Mutations in a minibinder modelled against an RGS domain-containing protein

The target was an RGS domain-containing protein from the ant Trachymyrmex zeteki, represented by a sequence that may cover only one of its domains.

Target sequence: MSLTNQMFDCIKTNNLTKEELDRITDDVSKALIDPKGNELFESYLSQFKFSDGLASLRLYNTCSKILNEKHNRASQGNLSKESLESLIIKVKMIKETIEKDVTVIDFDVMTDLNQALMTKNKEKLVSVLERIKEECQNSLRNLHQNFRLYLLKNNVRN

The site considered here was a surface of helices and loops, formed by target residues around Phe48 to Gly53, Ile98 to Met118 and Glu135 to Asn146. The binder was a helical miniprotein of 90 residues.

Starting binder sequence: GRAEQLREYREEMMIVVEKIIRVIKRRKPGSPKKEVLKELLKILKALLKYLEENPNASAAQLERARRILRGVQREFKKVRAADEAAKAAQ

Folding the sequences together gives this model.
């Protein structure tokens, strides 16, 4: 274990309660929605140079942020034409990111994304973002198992 | 006309086939299989987009392209998972 990994362990894992540790090691979905778990997982992927996994996590987080923003606005009843235009711009940026770097995303999802952009259909744009988020999460499942073992080994020692 | 459109379609398909052959031929012994599959996926995705937009592409050609792309995507996911497992064992 490198010096950098030891410093990471001391600083971040020592701030975890038993309940937090249990939640973020239970399954990948709980780790990704927990802000502390998400941050620790990103640091783990970065430090151990799982570059494909790191790209998937960052894409997951981007999609989640956009979806949470749309849900909050919808619950307030203040959807507008500018909100749809903003969503379209963000989905175009996600398309470019996937075309350059994130090849885990199924081509059928990309076909649906292009159709949603062409029709400017809000419900289809949201649905495609949900599918992208799910595919990113699925691609992270094995790495989360490694992350779980890493955390449990270090916390047993403490 | 139609004859010209069919000739242009055939020419574009030959260009795509040549790109695929170049990827396969340029693969060096020991080259990471994951990176070769990434390059093939980019070419195949571009091919599928072209076929979807081309009126001369048949439904059979589209379905064959989709099947090939699914197979390559499936293999890429397997190779990526193996690469991640090997890194974790280090």
């Amino acid at each position: 274990m490198s010096l950098t990994n030891q410093m990471f362990d001391c600083i971040k894992t020592n701030n975890l309660t038993k309940e937090e540790l249990d939640r973020i090691t239970d399954d990948v979905s709980k780790a990704l929605i927990d802000p502390k778990g998400n941050e620790l997982f990103e640091s783990y992927l970065s430090q151990f140079k799982f570059s494909d996994g790191l790209a998937s996590l960052r894409l997951y987080n981007t999609c989640s942020k956009i979806l949470n923003e749309k849900h909050n606005r919808a619950s307030q009843g203040n959807l507008s034409k500018e909100s749809l235009e903003s969503l379209i711009i963000k989905v175009k940026m996600i398309k470019e990111t996937i075309e350059k770097d994130v090849t885990v995303i199924d081509f059928d999802v990309m076909t649906d994304l292009n159709q949603a952009l062409m029709t400017k259909n809000k419900e289809k744009l949201v649905s495609v973002l949900e599918r992208i988020k799910e595919e990113c999460q699925n691609s992270l499942r094995n790495l989360h198992q490694n992350f779980r073992l890493y955390l449990l080994k270090n916390n047993v020692r403490n | 006309g139609r004859a010209e459109q069919l000739r242009e379609y055939r020419e574009e398909m030959m260009i795509v086939v040549e790109k695929i052959i170049r990827v396969i031929k340029r693969r060096k012994p020991g080259s990471p299989k994951k990176e070769v599959l990434k390059e093939l996926l980019k070419i195949l995705k571009a091919l599928l987009k072209y076929l979807e937009e081309n009126p001369n592409a048949s439904a059979a050609q589209l379905e064959r392209a989709r099947r090939i792309l699914r197979g390559v995507q499936r293999e890429f996911k397997k190779v990526r998972a193996a690469d991640e497992a090997a890194k974790a064992a280090q």

All structures and binding outcomes described here were computed, and none was measured. Each step mutated the parent sequence, meaning the best binder up to that point, and was compared with it. The starting binder could not be placed on the target with confidence.

Step 1 introduced p.Ala65Gly in binder helix 3, and the variant ranked lower in the prediction. Neither version had a dependable binding mode, so contacts could not explain the difference. Glycine generally stabilizes a helix less than alanine does, which may have contributed. The parent sequence was kept.

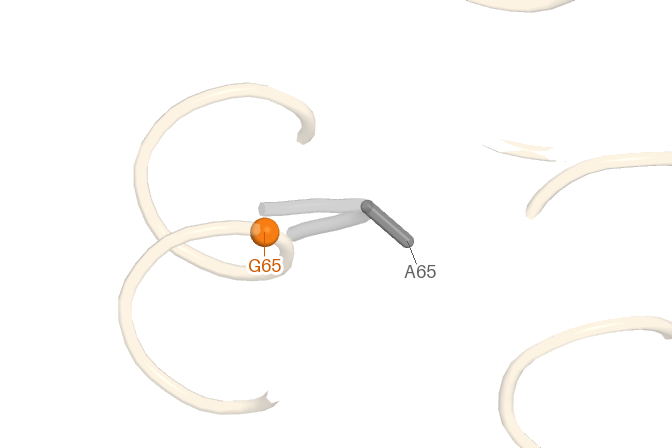
The site of p.Ala65Gly, with the old side chain in gray and the new in orange; target residues, blue in these close-ups, were too distant to be drawn here. Each close-up shows one of several predicted models, with close polar atoms joined by dashes; the text counts only contacts that most of the models share.

In step 2, p.Lys38Glu in helix 2 gave weaker predicted binding. The mutation reversed a charge, but the binder's position remained uncertain and no interaction could be linked to the result. It was discarded.

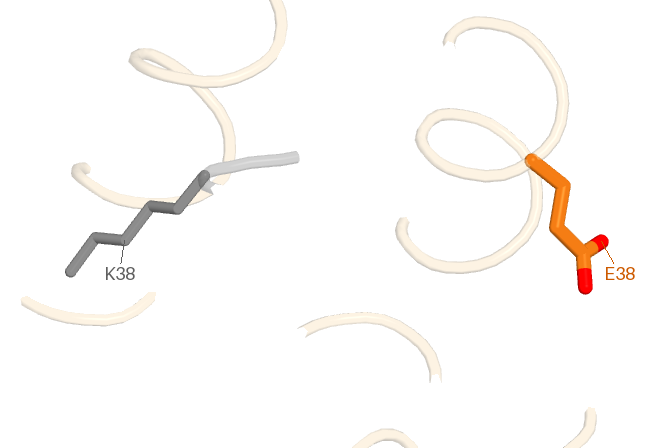
The site of p.Lys38Glu, with the old binder laid onto the new pose and no target residue near enough to draw.

Step 3 combined p.Glu12Leu/p.Ile15Arg/p.Ala65Gly and came out ahead in the prediction. A defined complex now appeared. On binder helix 1, Leu12 lay against target Met110, while Arg15 rested on target Glu99 and formed a salt bridge with it. Gly65 had no persistent partner on the target. Since that mutation had ranked lower alone, the gain probably came from one or both helix 1 changes, which matched a nonpolar side chain to a methionine and a positive charge to a carboxylate. All three entered the parent sequence.

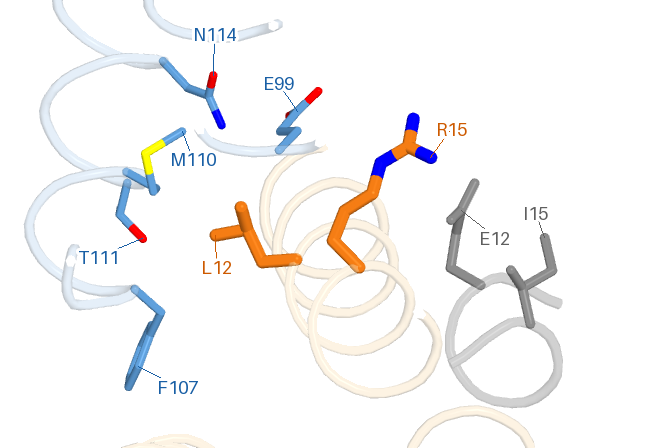
The mutations p.Glu12Leu/p.Ile15Arg beside target Glu99, Phe107, Met110, Thr111 and Asn114, with the old binder laid onto the new pose.

Step 4, p.Glu8Ile/p.Lys87Gln, ranked lower. Binder Glu8 in helix 1 had hydrogen-bonded to target Asn114, whereas Ile8 found no lasting contact. In helix 3, Gln87 retained the lysine's contacts with target Phe50 and the Lys49 backbone and added a hydrogen bond to the Phe48 backbone. The binder also shifted, bringing its Lys34, Glu35 and Lys38 near target Asp52, while Leu12 left target Met110 and Arg15 no longer lay against target Glu99. This loosening of helix 1 may explain the result, although neither mutation could be singled out. The pair was not kept.

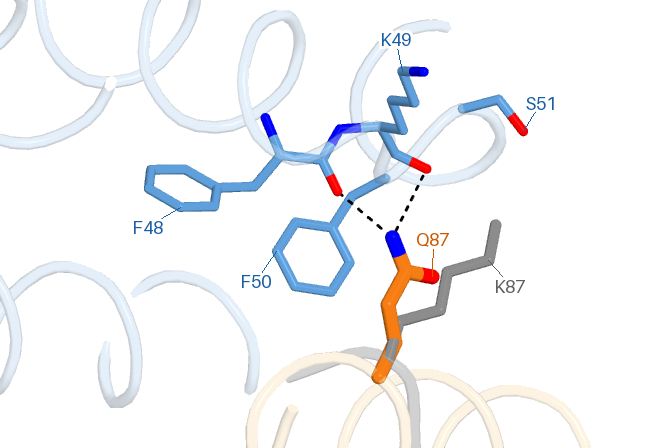
The mutation p.Lys87Gln beside target Phe48, Lys49, Phe50 and Ser51.

With p.Arg15Ala/p.Leu69Thr/p.Phe76Met in step 5, predicted binding was weaker. In the parent sequence, Arg15 had paired with target Glu99, and Leu69 and Phe76 on helix 3 had rested against target Phe107 and Thr103, respectively. The variant had no reliable placement. Removal of the salt bridge, a smaller and more polar neighbor for Phe107, or loss of the aromatic ring could each have mattered. None was carried forward.

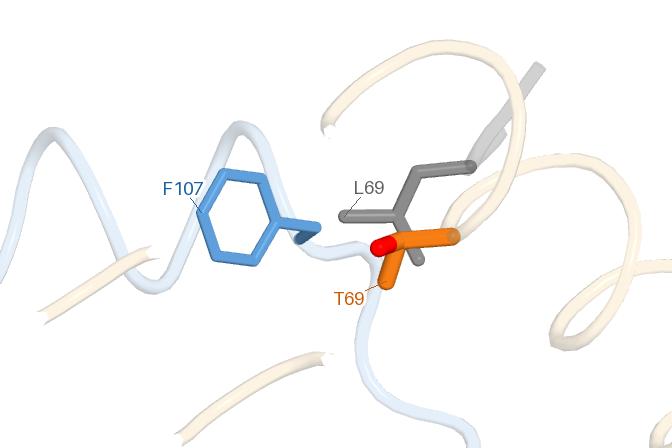
The mutation p.Leu69Thr beside target Phe107.

Step 6 tested p.Leu12Met/p.Leu69Val/p.Lys87Gln, which came out far behind in the prediction. The parent's contacts at these positions had been with target Met110, Phe107 and the Lys49–Phe50 loop, and the variant no longer settled into a defined complex. Both leucine replacements were still nonpolar, which suggested that shape and reach might matter as well as hydrophobicity, though the three effects were not separated. The parent sequence stood.

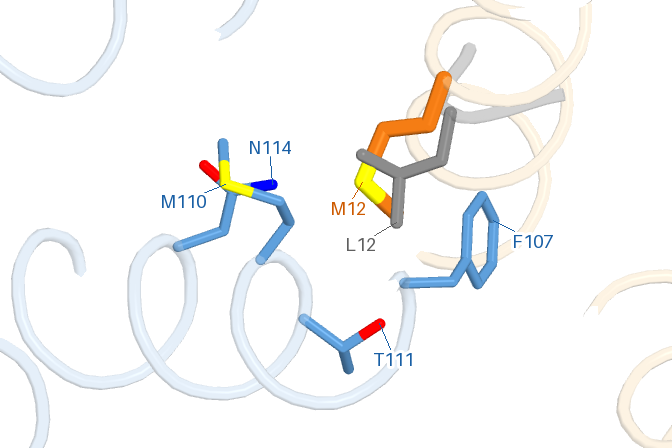
The mutation p.Leu12Met among target Phe107, Met110, Thr111 and Asn114.

In step 7, p.Ile20Leu/p.Lys25Glu in helix 1 gave stronger predicted binding. Neither position held a consistent target contact before or after. Elsewhere, binder Tyr9 came to lie against target Phe107 and Thr111, and Leu12 also reached Phe107. Close packing was lost between binder Glu4, Glu8 and Arg15 and target Met118, Asn114 and Glu99, respectively. The effect therefore seemed indirect, perhaps a reseating of helix 1 around the target's aromatic ring. Both mutations were retained.

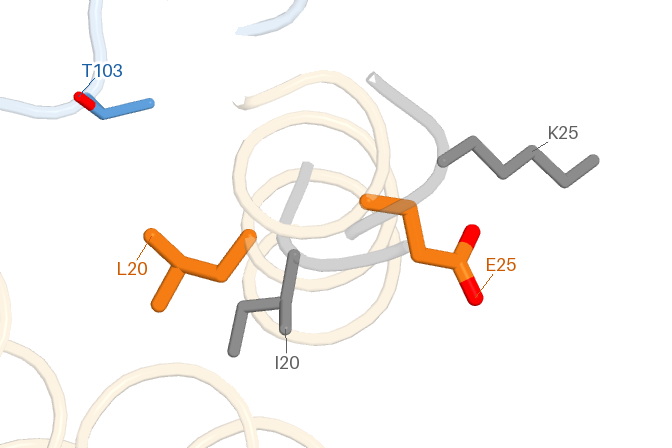
The mutations p.Ile20Leu/p.Lys25Glu, with target Thr103.

Step 8 made p.Leu69Met/p.Glu84Lys in helix 3, and the variant ranked far lower. Binder Leu69 had contacted target Phe107, and Glu84 had lain along target Leu143. After mutation, the complex could not be modelled with confidence. A more flexible side chain beside Phe107 or the charge reversal at position 84 might have been responsible. Both were dropped.

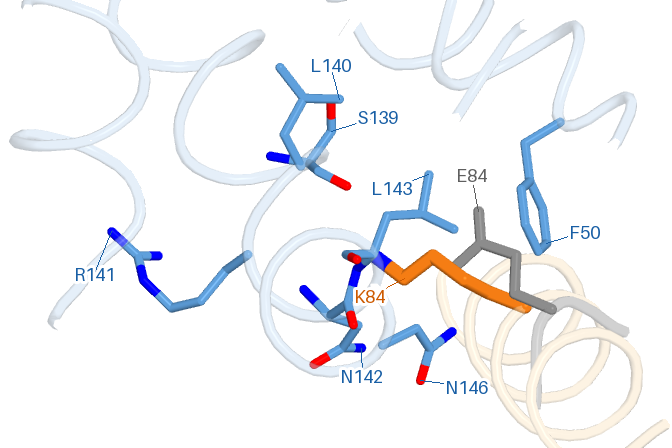
The mutation p.Glu84Lys near target Phe50, Leu143, Asn146 and their neighbors, with the variant laid onto the earlier design's pose.

Predicted binding for step 9, p.Met13Arg/p.Arg27Ala/p.Phe76Leu, was much weaker. Binder Met13 in helix 1 had lain against target Phe107, the loop residue Arg27 had formed a salt bridge with target Asp52, and Phe76 had only grazed target Thr103. No trustworthy binding mode remained. Placing a charge in the nonpolar cluster around Phe107 and removing an ion pair were both plausible costs, and a role for Leu76 could not be excluded. The variant was set aside.

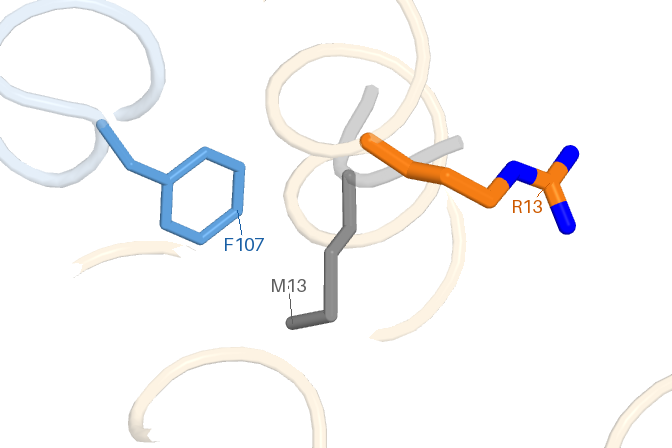
The mutation p.Met13Arg beside target Phe107, with the variant laid onto the earlier design's pose.

Step 10 introduced p.Arg15Tyr alone and came out far behind in the prediction. Binder Arg15 had formed a salt bridge with target Glu99, despite lying near the like charge of target Lys95. Tyrosine could not supply that ion pair, and the binder's placement became uncertain. Together with the variant containing Ala15, this suggested that a long, positive side chain was valuable here. Arginine was kept.

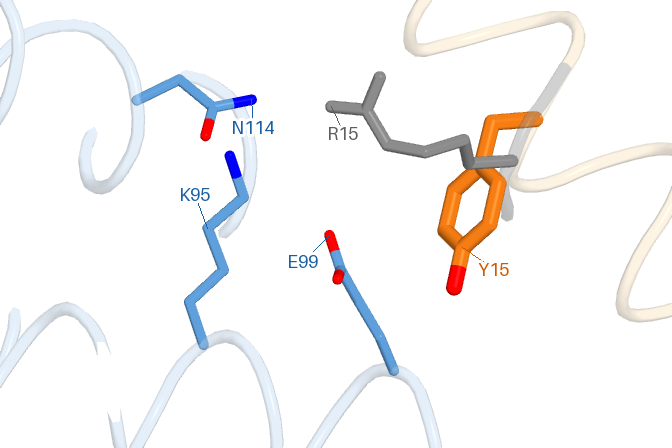
The mutation p.Arg15Tyr near target Lys95, Glu99 and Asn114.

Step 11 introduced p.Lys87Gln alone, and predicted binding was much stronger. Like the lysine, Gln87 lay against target Phe50 and hydrogen-bonded to the backbone of target Phe48 and Lys49, so local contacts did not explain the gain. A neutral amide may have suited a loop that carried its own lysine. Further along helix 3, binder Arg70 now leaned on target Asp108, and Gln73 on target Val104 and Asp106. Binder Lys19 lost contacts with target Lys100 and Thr103, and Arg80 lost its salt bridge with target Asp52. The mutation joined the parent sequence; its poorer showing in steps 4 and 6 had involved other mutations and an earlier parent.

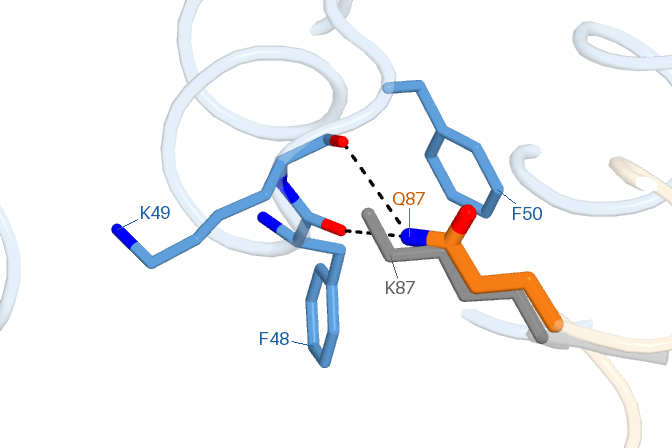
The mutation p.Lys87Gln beside target Phe48, Lys49 and Phe50.

In step 12, p.Glu8Ile ranked far lower. Binder Glu8 had been making only a glancing contact with target Met118, yet with isoleucine the complex lost its defined arrangement. So marginal a contact did not account for the size of the change. The parent sequence was unchanged.

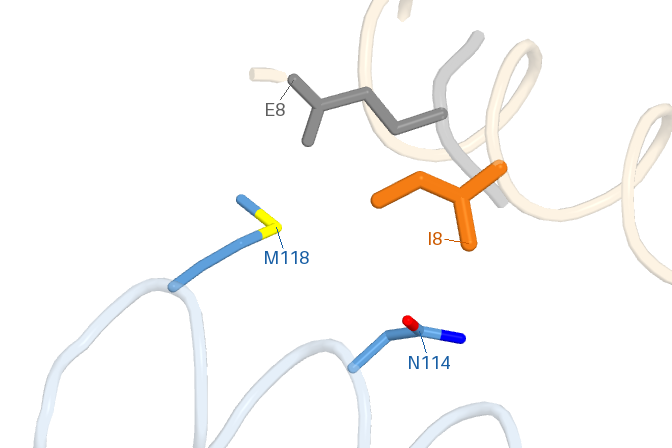
The mutation p.Glu8Ile near target Asn114 and Met118.

Step 13 changed three loop positions, p.Gly1Ser/p.Arg27Val/p.Pro32Val, and predicted binding was far weaker. Binder positions 1 and 32 were not engaged with the target in either version, whereas Val27 gave up the arginine's salt bridge with target Asp52. Binder Gln73 also drew away from target Val104, and Glu84 from the like charge of target Asp52. The missing ion pair was the most direct explanation and agreed with step 9, but an altered loop shape after removal of the proline was also possible. The mutations were discarded.

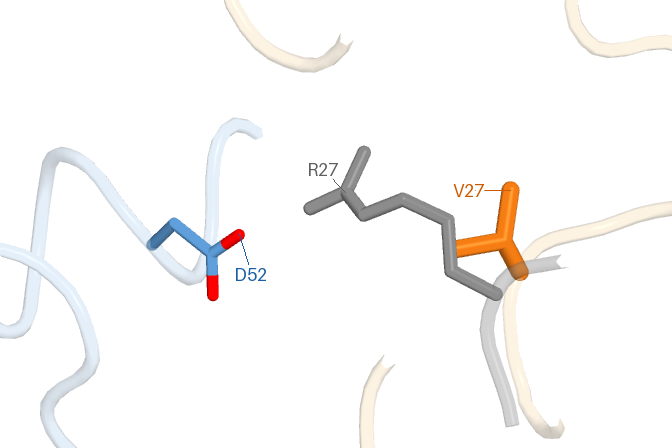
The mutation p.Arg27Val near target Asp52.

Step 14, p.Gln5Glu/p.Glu8Ile/p.Glu18Arg in helix 1, came out ahead in the prediction. Binder Ile8 now nestled against target Met118, a suitable nonpolar partner, while positions 5 and 18 remained without regular target contacts. Binder Val16 reached target Met110, Lys19 formed a salt bridge with target Asp101, and Arg80 regained its pairing with target Asp52, although Glu84 left target Phe50. Because Ile8 alone had ranked far lower on the same parent, one or both accompanying mutations apparently made the difference. Glu5 may have replaced the negative charge removed from the start of the helix. All three were carried forward.

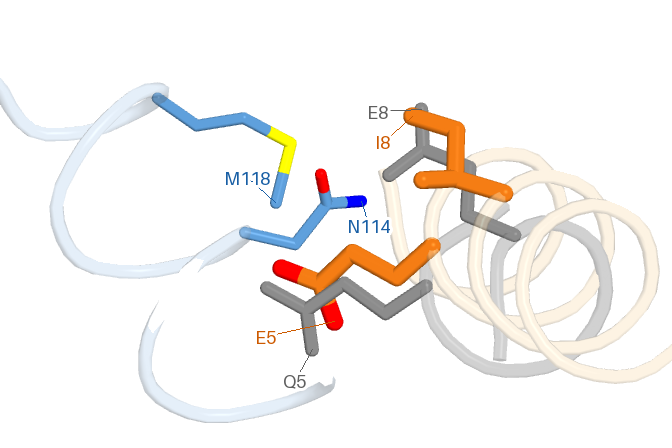
The mutations p.Gln5Glu/p.Glu8Ile near target Asn114 and Met118.

In step 15, p.Arg66Asp/p.Arg70Glu in helix 3 ranked far lower. Binder Arg66 had lain against target Phe107 and paired with target Asp108, and Arg70 had formed salt bridges with target Asp106 and Asp108. The variant could not be positioned reliably, probably because attraction to this acidic patch had been replaced by repulsion. Both arginines were kept.

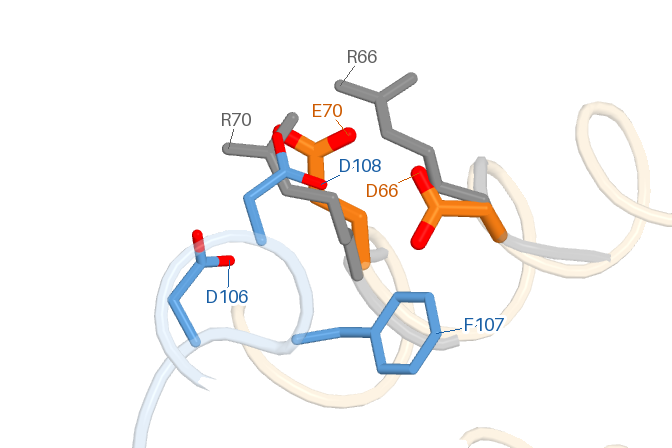
The mutations p.Arg66Asp/p.Arg70Glu near target Asp106, Phe107 and Asp108, with the variant laid onto the earlier design's pose.

Step 16 tested p.Leu69Met/p.Gln90Asp, and predicted binding was weaker. Binder Met69 still contacted target Phe107, and the terminal residue 90 had no stable target partner in either form. Binder Lys19 traded its salt bridge with target Asp101 for contacts with target Glu99 and Val102, and Val23 reached target Thr103. Meanwhile, binder Leu12 and Val16 parted from target Asn114 and Met110, respectively. Methionine could thus occupy position 69, but the pair may have left helix 1 less well seated. Neither mutation was retained.

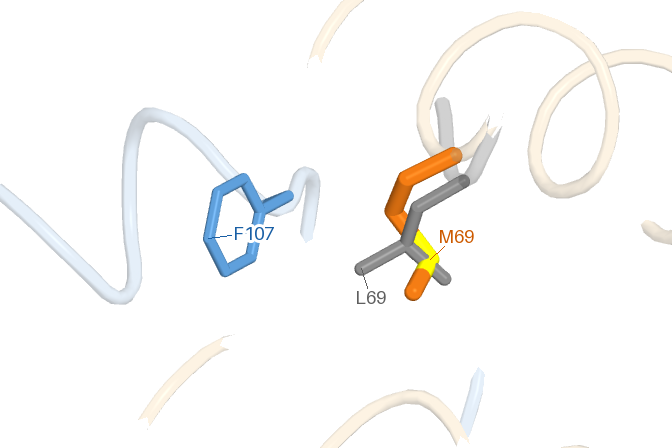
The mutation p.Leu69Met beside target Phe107.

The best design overall was the product of step 14. It ranked far above the starting binder, had a confidently predicted interface, and carried p.Gln5Glu/p.Glu8Ile/p.Glu12Leu/p.Ile15Arg/p.Glu18Arg/p.Ile20Leu/p.Lys25Glu/p.Ala65Gly/p.Lys87Gln.

Final binder sequence: GRAEELRIYRELMMRVVRKLIRVIERRKPGSPKKEVLKELLKILKALLKYLEENPNASAAQLERGRRILRGVQREFKKVRAADEAAQAAQ

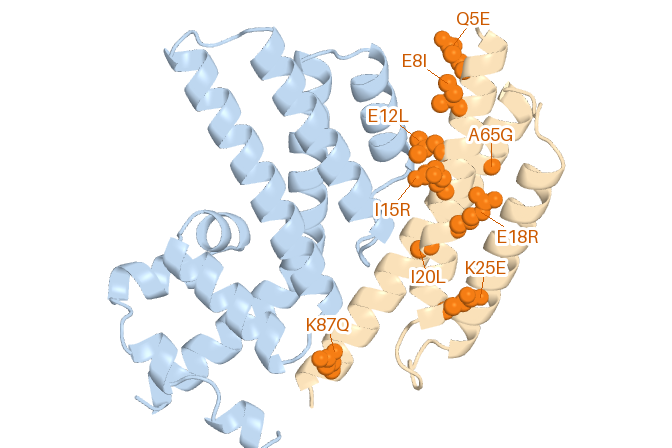
The whole final complex, with the target in pale blue, the binder in pale orange and side chains that differ from the start as orange spheres.

Overall, the predictions favored a binder that covered target Phe107 and Met110 with nonpolar or aromatic side chains, supplied by Tyr9, Leu12, Met13 and Val16 on helix 1 and Leu69 on helix 3. Binder Ile8 extended this surface to target Met118, but was favored only alongside Glu5 and Arg18. Around this core, the target's acidic residues were matched by positive charges: binder Arg15 with Glu99, Lys19 with Asp101, Arg27 and Arg80 with Asp52, Arg66 with Asp108, Arg70 with Asp106 and Asp108, and Lys77 with Glu135. Binder Gln73 and Phe76 lay along target Val104, and a neutral glutamine was preferred over lysine at binder position 87, beside the target's Phe48–Phe50 segment. The predictions argued against removing the charge of binder Arg15 or Arg27, placing acidic side chains opposite target Asp106 and Asp108, and replacing binder Leu12, Met13 or Leu69. Of these cautions, only the one for Arg15 rested on a mutation tested alone.